How can a small protein grip a surface that mixes exposed strand backbone, greasy helix faces and scattered charges? The target here is a PET hydrolase/cutinase-like domain-containing protein from Pseudonocardiaceae, and the binder is a 77-residue minibinder. No design was made or tested; all structures and binding effects are computed.

Target: MLDGAKYSIAENTRSGSVFQAHIDTAEVAAAGYSQGGGGAIAAGADPLVKTTIPIMPGPQGTEKALHGPAFYVSGQADIIVPAFYVRARFTATSQVPAVYGQLAGATHFLQGDTRYRLLGAITAWLQYHLTGDQAAKNVFHGPNPDLRRDTAAWSAFDRNSKADGV

Starting binder, the first working design: MFFFHGYYFIKTDNKYLLLRPNPSGKYWLIRISSDLELLFDIAFDQIDKQIENGGKDIPPTNDEDSDVKEVEIEFSQ

Here is the predicted structure of the unmutated complex.
Amino acid sequence: MLDGAKYSIAENTRSGSVFQAHIDTAEVAAAGYSQGGGGAIAAGADPLVKTTIPIMPGPQGTEKALHGPAFYVSGQADIIVPAFYVRARFTATSQVPAVYGQLAGATHFLQGDTRYRLLGAITAWLQYHLTGDQAAKNVFHGPNPDLRRDTAAWSAFDRNSKADGV
Amino acid sequence: MFFFHGYYFIKTDNKYLLLRPNPSGKYWLIRISSDLELLFDIAFDQIDKQIENGGKDIPPTNDEDSDVKEVEIEFSQ
Repeated sequence: MLDGAKYSIAENTRSGSVFQAHIDTAEVAAAGYSQGGGGAIAAGADPLVKTTIPIMPGPQGTEKALHGPAFYVSGQADIIVPAFYVRARFTATSQVPAVYGQLAGATHFLQGDTRYRLLGAITAWLQYHLTGDQAAKNVFHGPNPDLRRDTAAWSAFDRNSKADGV
Repeated sequence: MFFFHGYYFIKTDNKYLLLRPNPSGKYWLIRISSDLELLFDIAFDQIDKQIENGGKDIPPTNDEDSDVKEVEIEFSQ
């Protein structure tokens, strides 16, 4: 390993010119939208995945297999993956901290301002869980989380008891 | 059931790696950056392209960004 290097990427000509990525001392987050949201929950069964962000998730994955905090996102007007279905998956996630946010007015296709509001929340989640950023933590946790207060952007907010104790 | 639109955000040192699982059981390494918001924008742009393509996955290697690599990943602690 080069001094200070935490990853390397090299071509493996024995494997048909496939690159190898060696990654040291990593914090791993899995996020996904729709089918990829279900995929993120499925990926979360791997103990290496420290946190997951299932966005309007499809049916894949096992909530009880998650090893770290989860941020479930639904759209208030989503008729493809209805918000009640996403909330049920959030509720089933009881063994790790879990947060639920419903985007006001959002359809399954994340049009307009909805995309930017989601981007901000997901960035904050990753900043908190991958770097420990205290301001980002307060978006979701503590007695007065920013997501709960921003009712123009988030038509619903919830978190489980494990997220309350964070 | 089959179409996976998931992403891995991996923090190592002070850099972030954006990866996407592929059908061969490997990953596409899409971008390395210290700018986490940029990586999420890139992931969303790929999702937009998939939606425009009727919901079908578009490999990131079809993008004009030639830096995407197919990788096998080995983690170490």

Every swap is made in the binder.

## Design 1

Helix residue Phe44 rests against target Leu110, Arg115 and Leu118. What does changing phenylalanine 44 to tyrosine do?

Prediction: The swap is harmless but is not kept. Tyrosine hydrogen-bonds to the backbone of Leu110 and loses Leu118, perhaps an even trade.

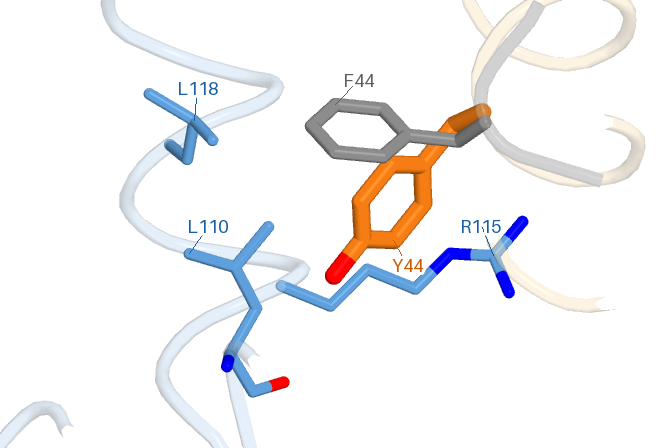
Phenylalanine 44 to tyrosine (old side chain gray, new orange), with target Leu110, Arg115 and Leu118 in blue. Each close-up shows one of several predicted models, with close polar atoms joined by dashes; the text counts only contacts that most of the models share.

## Design 2

Helix residue Ile51 touches target Tyr33 and Phe109, while strand residue Glu74 hydrogen-bonds to target Ala21, His22 and Ile23. What follows from isoleucine 51 to phenylalanine with glutamate 74 to aspartate?

Prediction: Binding strengthens, and this becomes the working design. Phe51 keeps both aromatic partners, plausibly a good match for its ring. Asp74 pairs backbones with target Ser8 instead, suggesting that its strand has relocated. Either swap could be responsible.

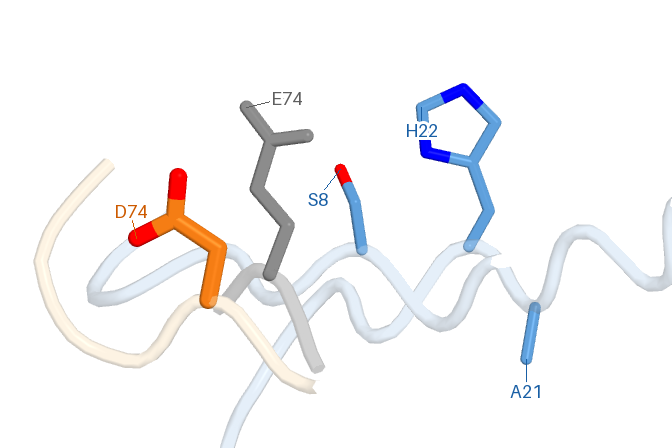
Glutamate 74 to aspartate, with target Ser8, Ala21 and His22.

## Design 3

Helix residue Leu36 contacts target Leu126 and Gln127, and Phe44 lies against target Leu110, Arg115, Leu118 and Leu119. How do leucine 36 to lysine and phenylalanine 44 to methionine fare?

Prediction: The pair is severely damaging and is dropped. No reliable bound arrangement emerges. A charge beside Leu126, the loss of a ring, or both may be to blame.

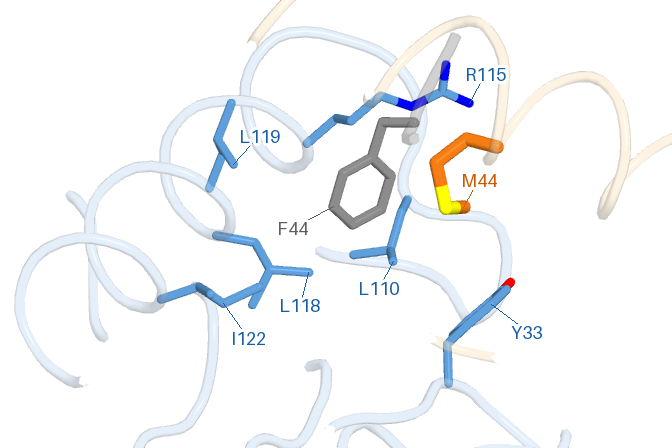
Phenylalanine 44 to methionine, with target Leu110, Arg115, Leu118 and Leu119.

## Design 4

Loop residue Phe3 only grazes target Gln35. What if phenylalanine 3 to valine accompanies leucine 36 to lysine, at the Leu126 and Gln127 contact?

Prediction: Binding weakens drastically, and neither swap stays. Again the model cannot place the binder with confidence. Lysine is the shared suspect, though it is never tried alone.

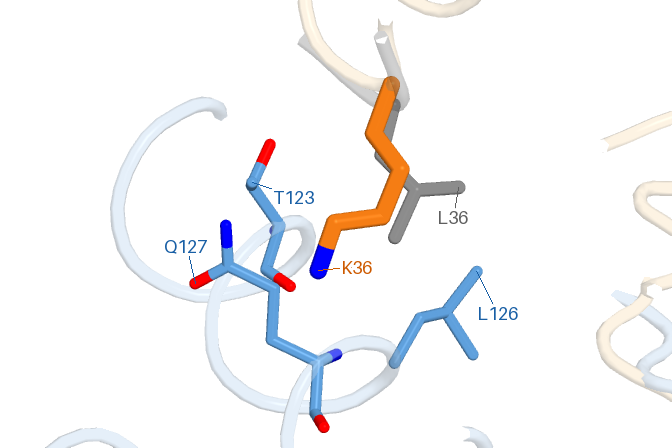
Leucine 36 to lysine, overlaid on the working design's pose, with target Thr123, Leu126 and Gln127.

## Design 5

Strand residue Ile32 brushes target Phe19, and helix residue Phe40 presses on target Ile122, Thr123 and Leu126. What comes of isoleucine 32 to glutamate with phenylalanine 40 to valine?

Prediction: The pair is advantageous and joins the working design. Glu32 has no lasting target contact. Val40 meets Leu119, Ile122 and Thr123, and binder Phe44 now reaches Ile122. A smaller side chain may let the helices nest better, although its effect is not isolated.

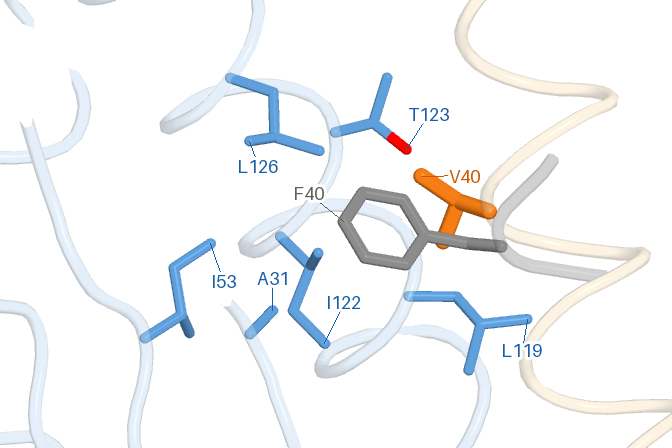
Phenylalanine 40 to valine, with target Leu119, Ile122, Thr123 and Leu126.

## Design 6

Strand residue Tyr8 covers target Val28 and Ala30, and loop residue Phe75 touches target Tyr7 and Leu48. Do tyrosine 8 to leucine and phenylalanine 75 to lysine matter?

Prediction: They are tolerated, but the working design stands. Leu8 retains Ala30, while Lys75 skims target Lys6 and Tyr7. New packing elsewhere, on target Phe19 and Leu48, may compensate.

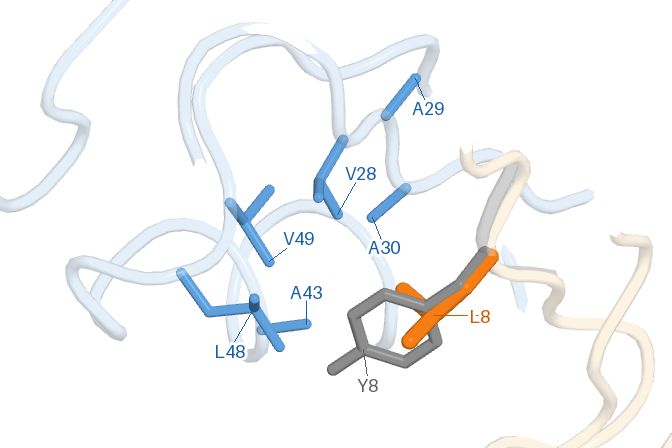
Tyrosine 8 to leucine, with target Val28 and Ala30.

## Design 7

Phe3 grazes target Gln35, and its loop neighbor Phe4 leans on target Tyr33 and Ser34. What about phenylalanine 3 to threonine plus phenylalanine 4 to leucine?

Prediction: Binding is essentially unchanged, and both are set aside. Thr3 stays marginal, and Leu4 forms a backbone hydrogen bond with target Gly36. Neither ring seems essential.

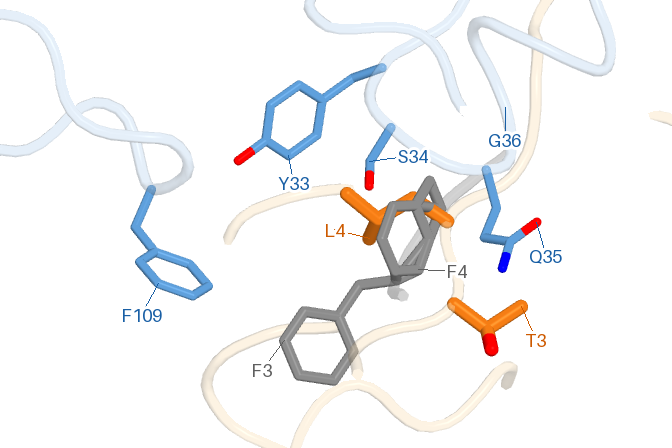
Phenylalanine 3 to threonine and phenylalanine 4 to leucine, with target Tyr33, Ser34, Gln35 and Gly36.

## Design 8

Val40 sits against target Leu119, Ile122 and Thr123, and strand residue Ile73 against target Tyr7. How does binding respond to valine 40 to tyrosine with isoleucine 73 to leucine?

Prediction: The pair is very harmful and is discarded. Tyr40 adds Leu126 and a hydrogen bond to the backbone of Thr123, but Leu73 leaves Tyr7, and packing on target Gln127 and Leu130 disappears. The ring may wedge the helices apart, or leucine may suit the strand less well.

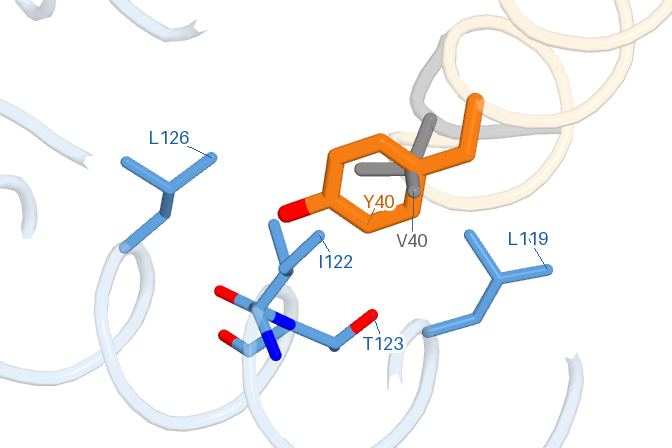
Valine 40 to tyrosine, with target Leu119, Ile122, Thr123 and Leu126.

## Design 9

Loop residue Thr12 touches target Ile23, and Leu36 lies on target Leu126 and Gln127. What results from threonine 12 to proline and leucine 36 to aspartate?

Prediction: Binding weakens, so neither is kept. Asp36 hydrogen-bonds to Gln127 but leaves Leu126, Pro12 holds no steady contact, and the binder shifts. A polar bond may be poor compensation for lost nonpolar packing.

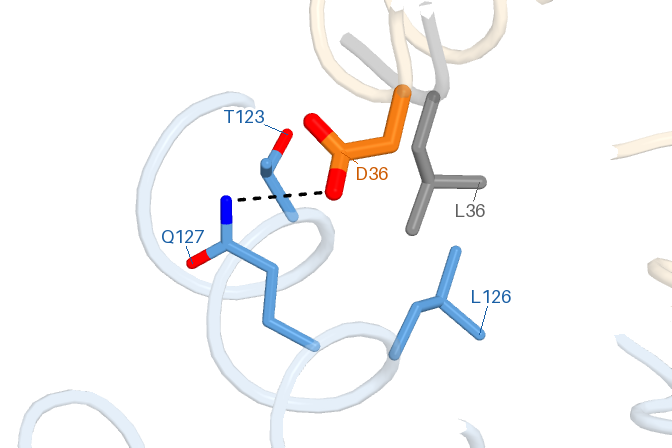
Leucine 36 to aspartate, with target Thr123, Leu126 and Gln127.

## Design 10

Phe51 meets target Tyr33 and Phe109, while strand residue Lys69 forms a salt bridge with target Glu11. What happens with phenylalanine 51 to glycine and lysine 69 to leucine?

Prediction: These swaps are damaging and are left behind. Gly51 loses both partners, Leu69 merely brushes target Phe19, and the binder moves. Losing either the aromatic packing or the charge pair could explain it.

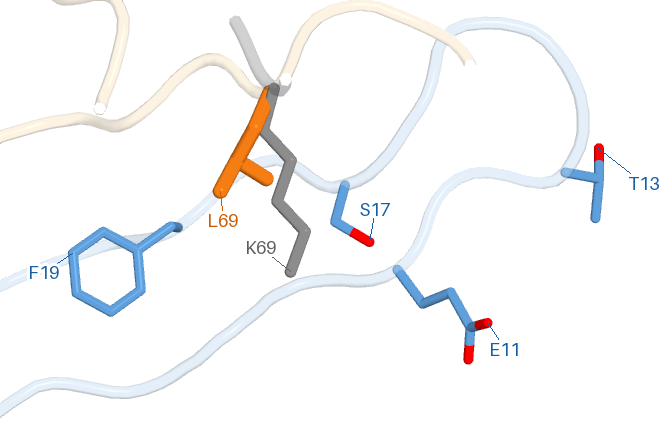
Lysine 69 to leucine, with target Glu11 and Phe19.

## Design 11

Strand residue Phe9 pairs backbones with target Ala29 and covers target Ala31 and Leu126, beside Leu36 on Leu126 and Gln127. What is the effect of phenylalanine 9 to leucine with leucine 36 to tyrosine?

Prediction: Binding falls sharply, and the pair is dropped. Leu9 keeps the backbone bond but trades Ala31 for target Leu130, and Tyr36 adds target Thr131. These contacts do not readily explain so large a loss.

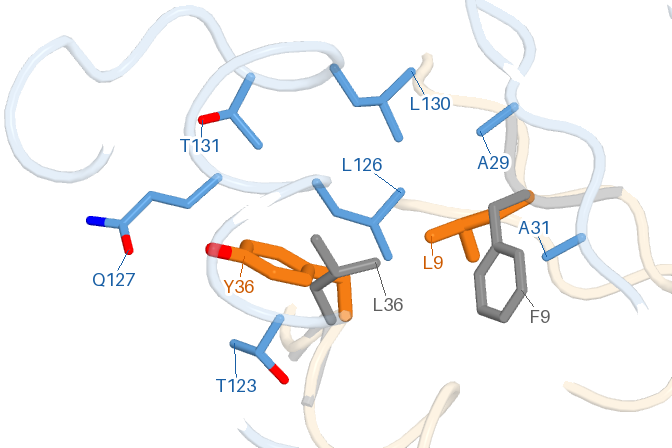
Phenylalanine 9 to leucine and leucine 36 to tyrosine, with target Ala31, Leu126, Leu130 and Thr131.

## Design 12

Loop residue Gly6 hardly reaches target Ala31, Gly32 and Gly36. How does glycine 6 to glutamate fare?

Prediction: It is helpful and enters the working design. Glu6 packs against target Gly39 and Ala40 without a salt bridge, so the gain probably comes from filling space beside these small residues.

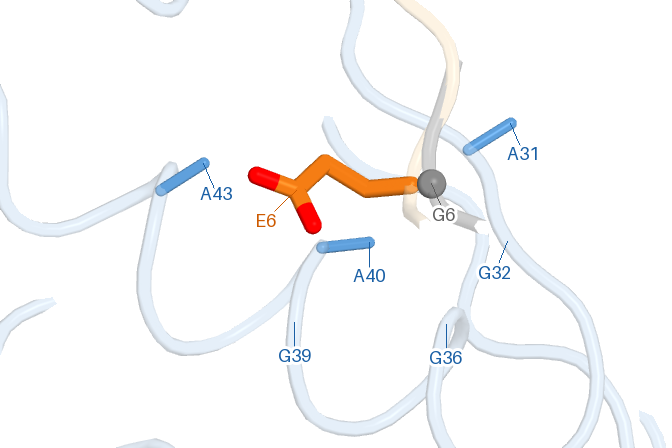
Glycine 6 to glutamate, with target Gly36, Gly39 and Ala40.

## Design 13

On the binder's strands, Ile10 touches target Val28 and Glu72 pairs backbones with target Ala10. What do isoleucine 10 to methionine and glutamate 72 to isoleucine do?

Prediction: They are harmless, though not adopted. Met10 adds target Tyr7, while Ile72 loses the backbone bond. Gain and loss may cancel.

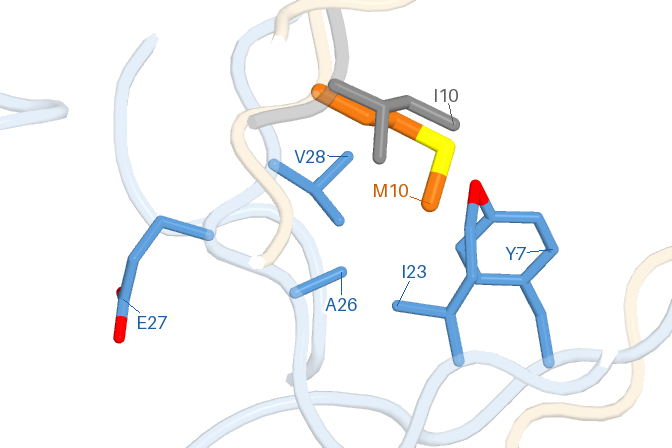
Isoleucine 10 to methionine, with target Tyr7 and Val28.

## Design 14

Loop residue His5 skims target Gly32 and Gly36, and Leu36 rests on target Leu126 and Gln127. What follows from histidine 5 to glutamine with leucine 36 to tyrosine?

Prediction: The combination is harmful and is not kept. Gln5 remains peripheral. Tyr36 spreads onto target Thr123 and Thr131, while binder Val40 loses Thr123, hinting at crowding.

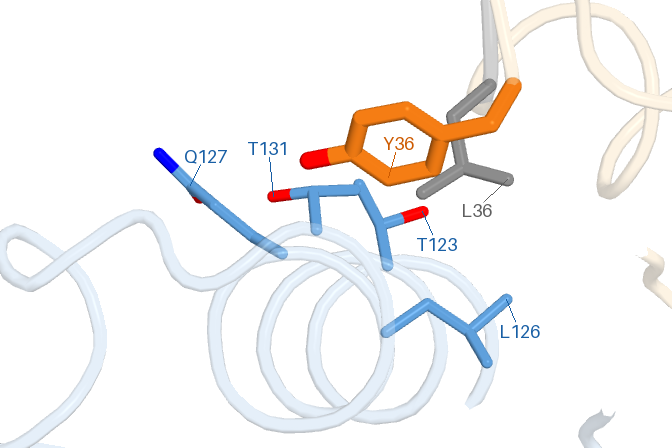
Leucine 36 to tyrosine, with target Thr123, Leu126, Gln127 and Thr131.

## Design 15

Helix residue Asp48 forms a salt bridge with target Arg115, and Glu72 bonds to the backbone of target Ala10. What comes of aspartate 48 to glutamine with glutamate 72 to valine?

Prediction: Both together are tolerated, and the working design stands. The two bonds vanish, but binder Asp41 takes up a salt bridge with Arg115, which may cushion the loss.

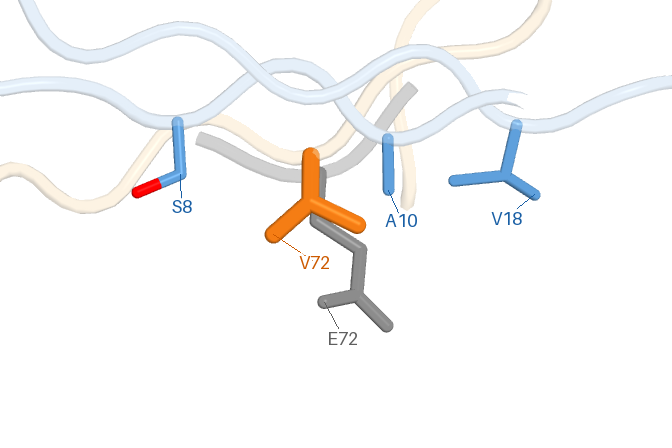
Glutamate 72 to valine, with target Ser8, Ala10 and Val18.

## What the target wants

Design 12 is the best overall, predicted to bind far better than the start. It carries Glu6, Glu32, Val40, Phe51 and Asp74.

Final binder: MFFFHEYYFIKTDNKYLLLRPNPSGKYWLIRESSDLELLVDIAFDQIDKQFENGGKDIPPTNDEDSDVKEVEIDFSQ

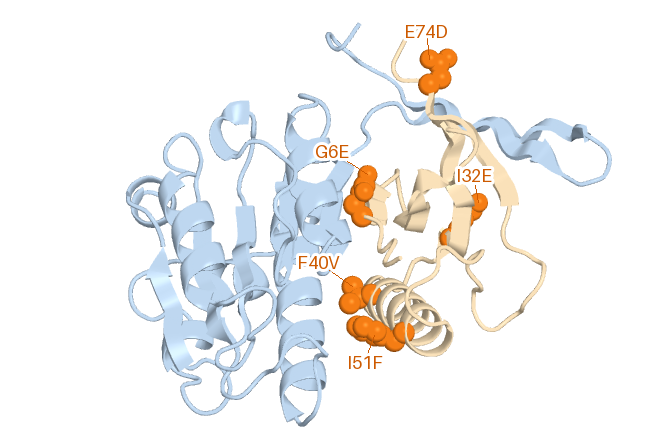
The final complex, with the target pale blue, the binder pale orange and the changed side chains as orange spheres.

The predictions favor a binder whose Tyr7, Phe9 and Lys11 pair backbones with target Ala31, Ala29 and Glu27, with a second strand running along target Ala10 to Asn12. Its helix offers leucine at 36 and compact valine at 40 to the target face from Leu119 to Gln127, an aromatic ring at 44 near target Leu110, and phenylalanine at 51 against target Tyr33 and Phe109. Glutamate beats glycine at binder position 6, and an acid near target Arg115 appears useful but movable.

Binder positions 3, 4, 8, 10, 72 and 75 look forgiving. The predictions disfavor charge or tyrosine at 36, tyrosine at 40, and stripping Phe51 and Lys69, though each of these warnings rests on paired swaps.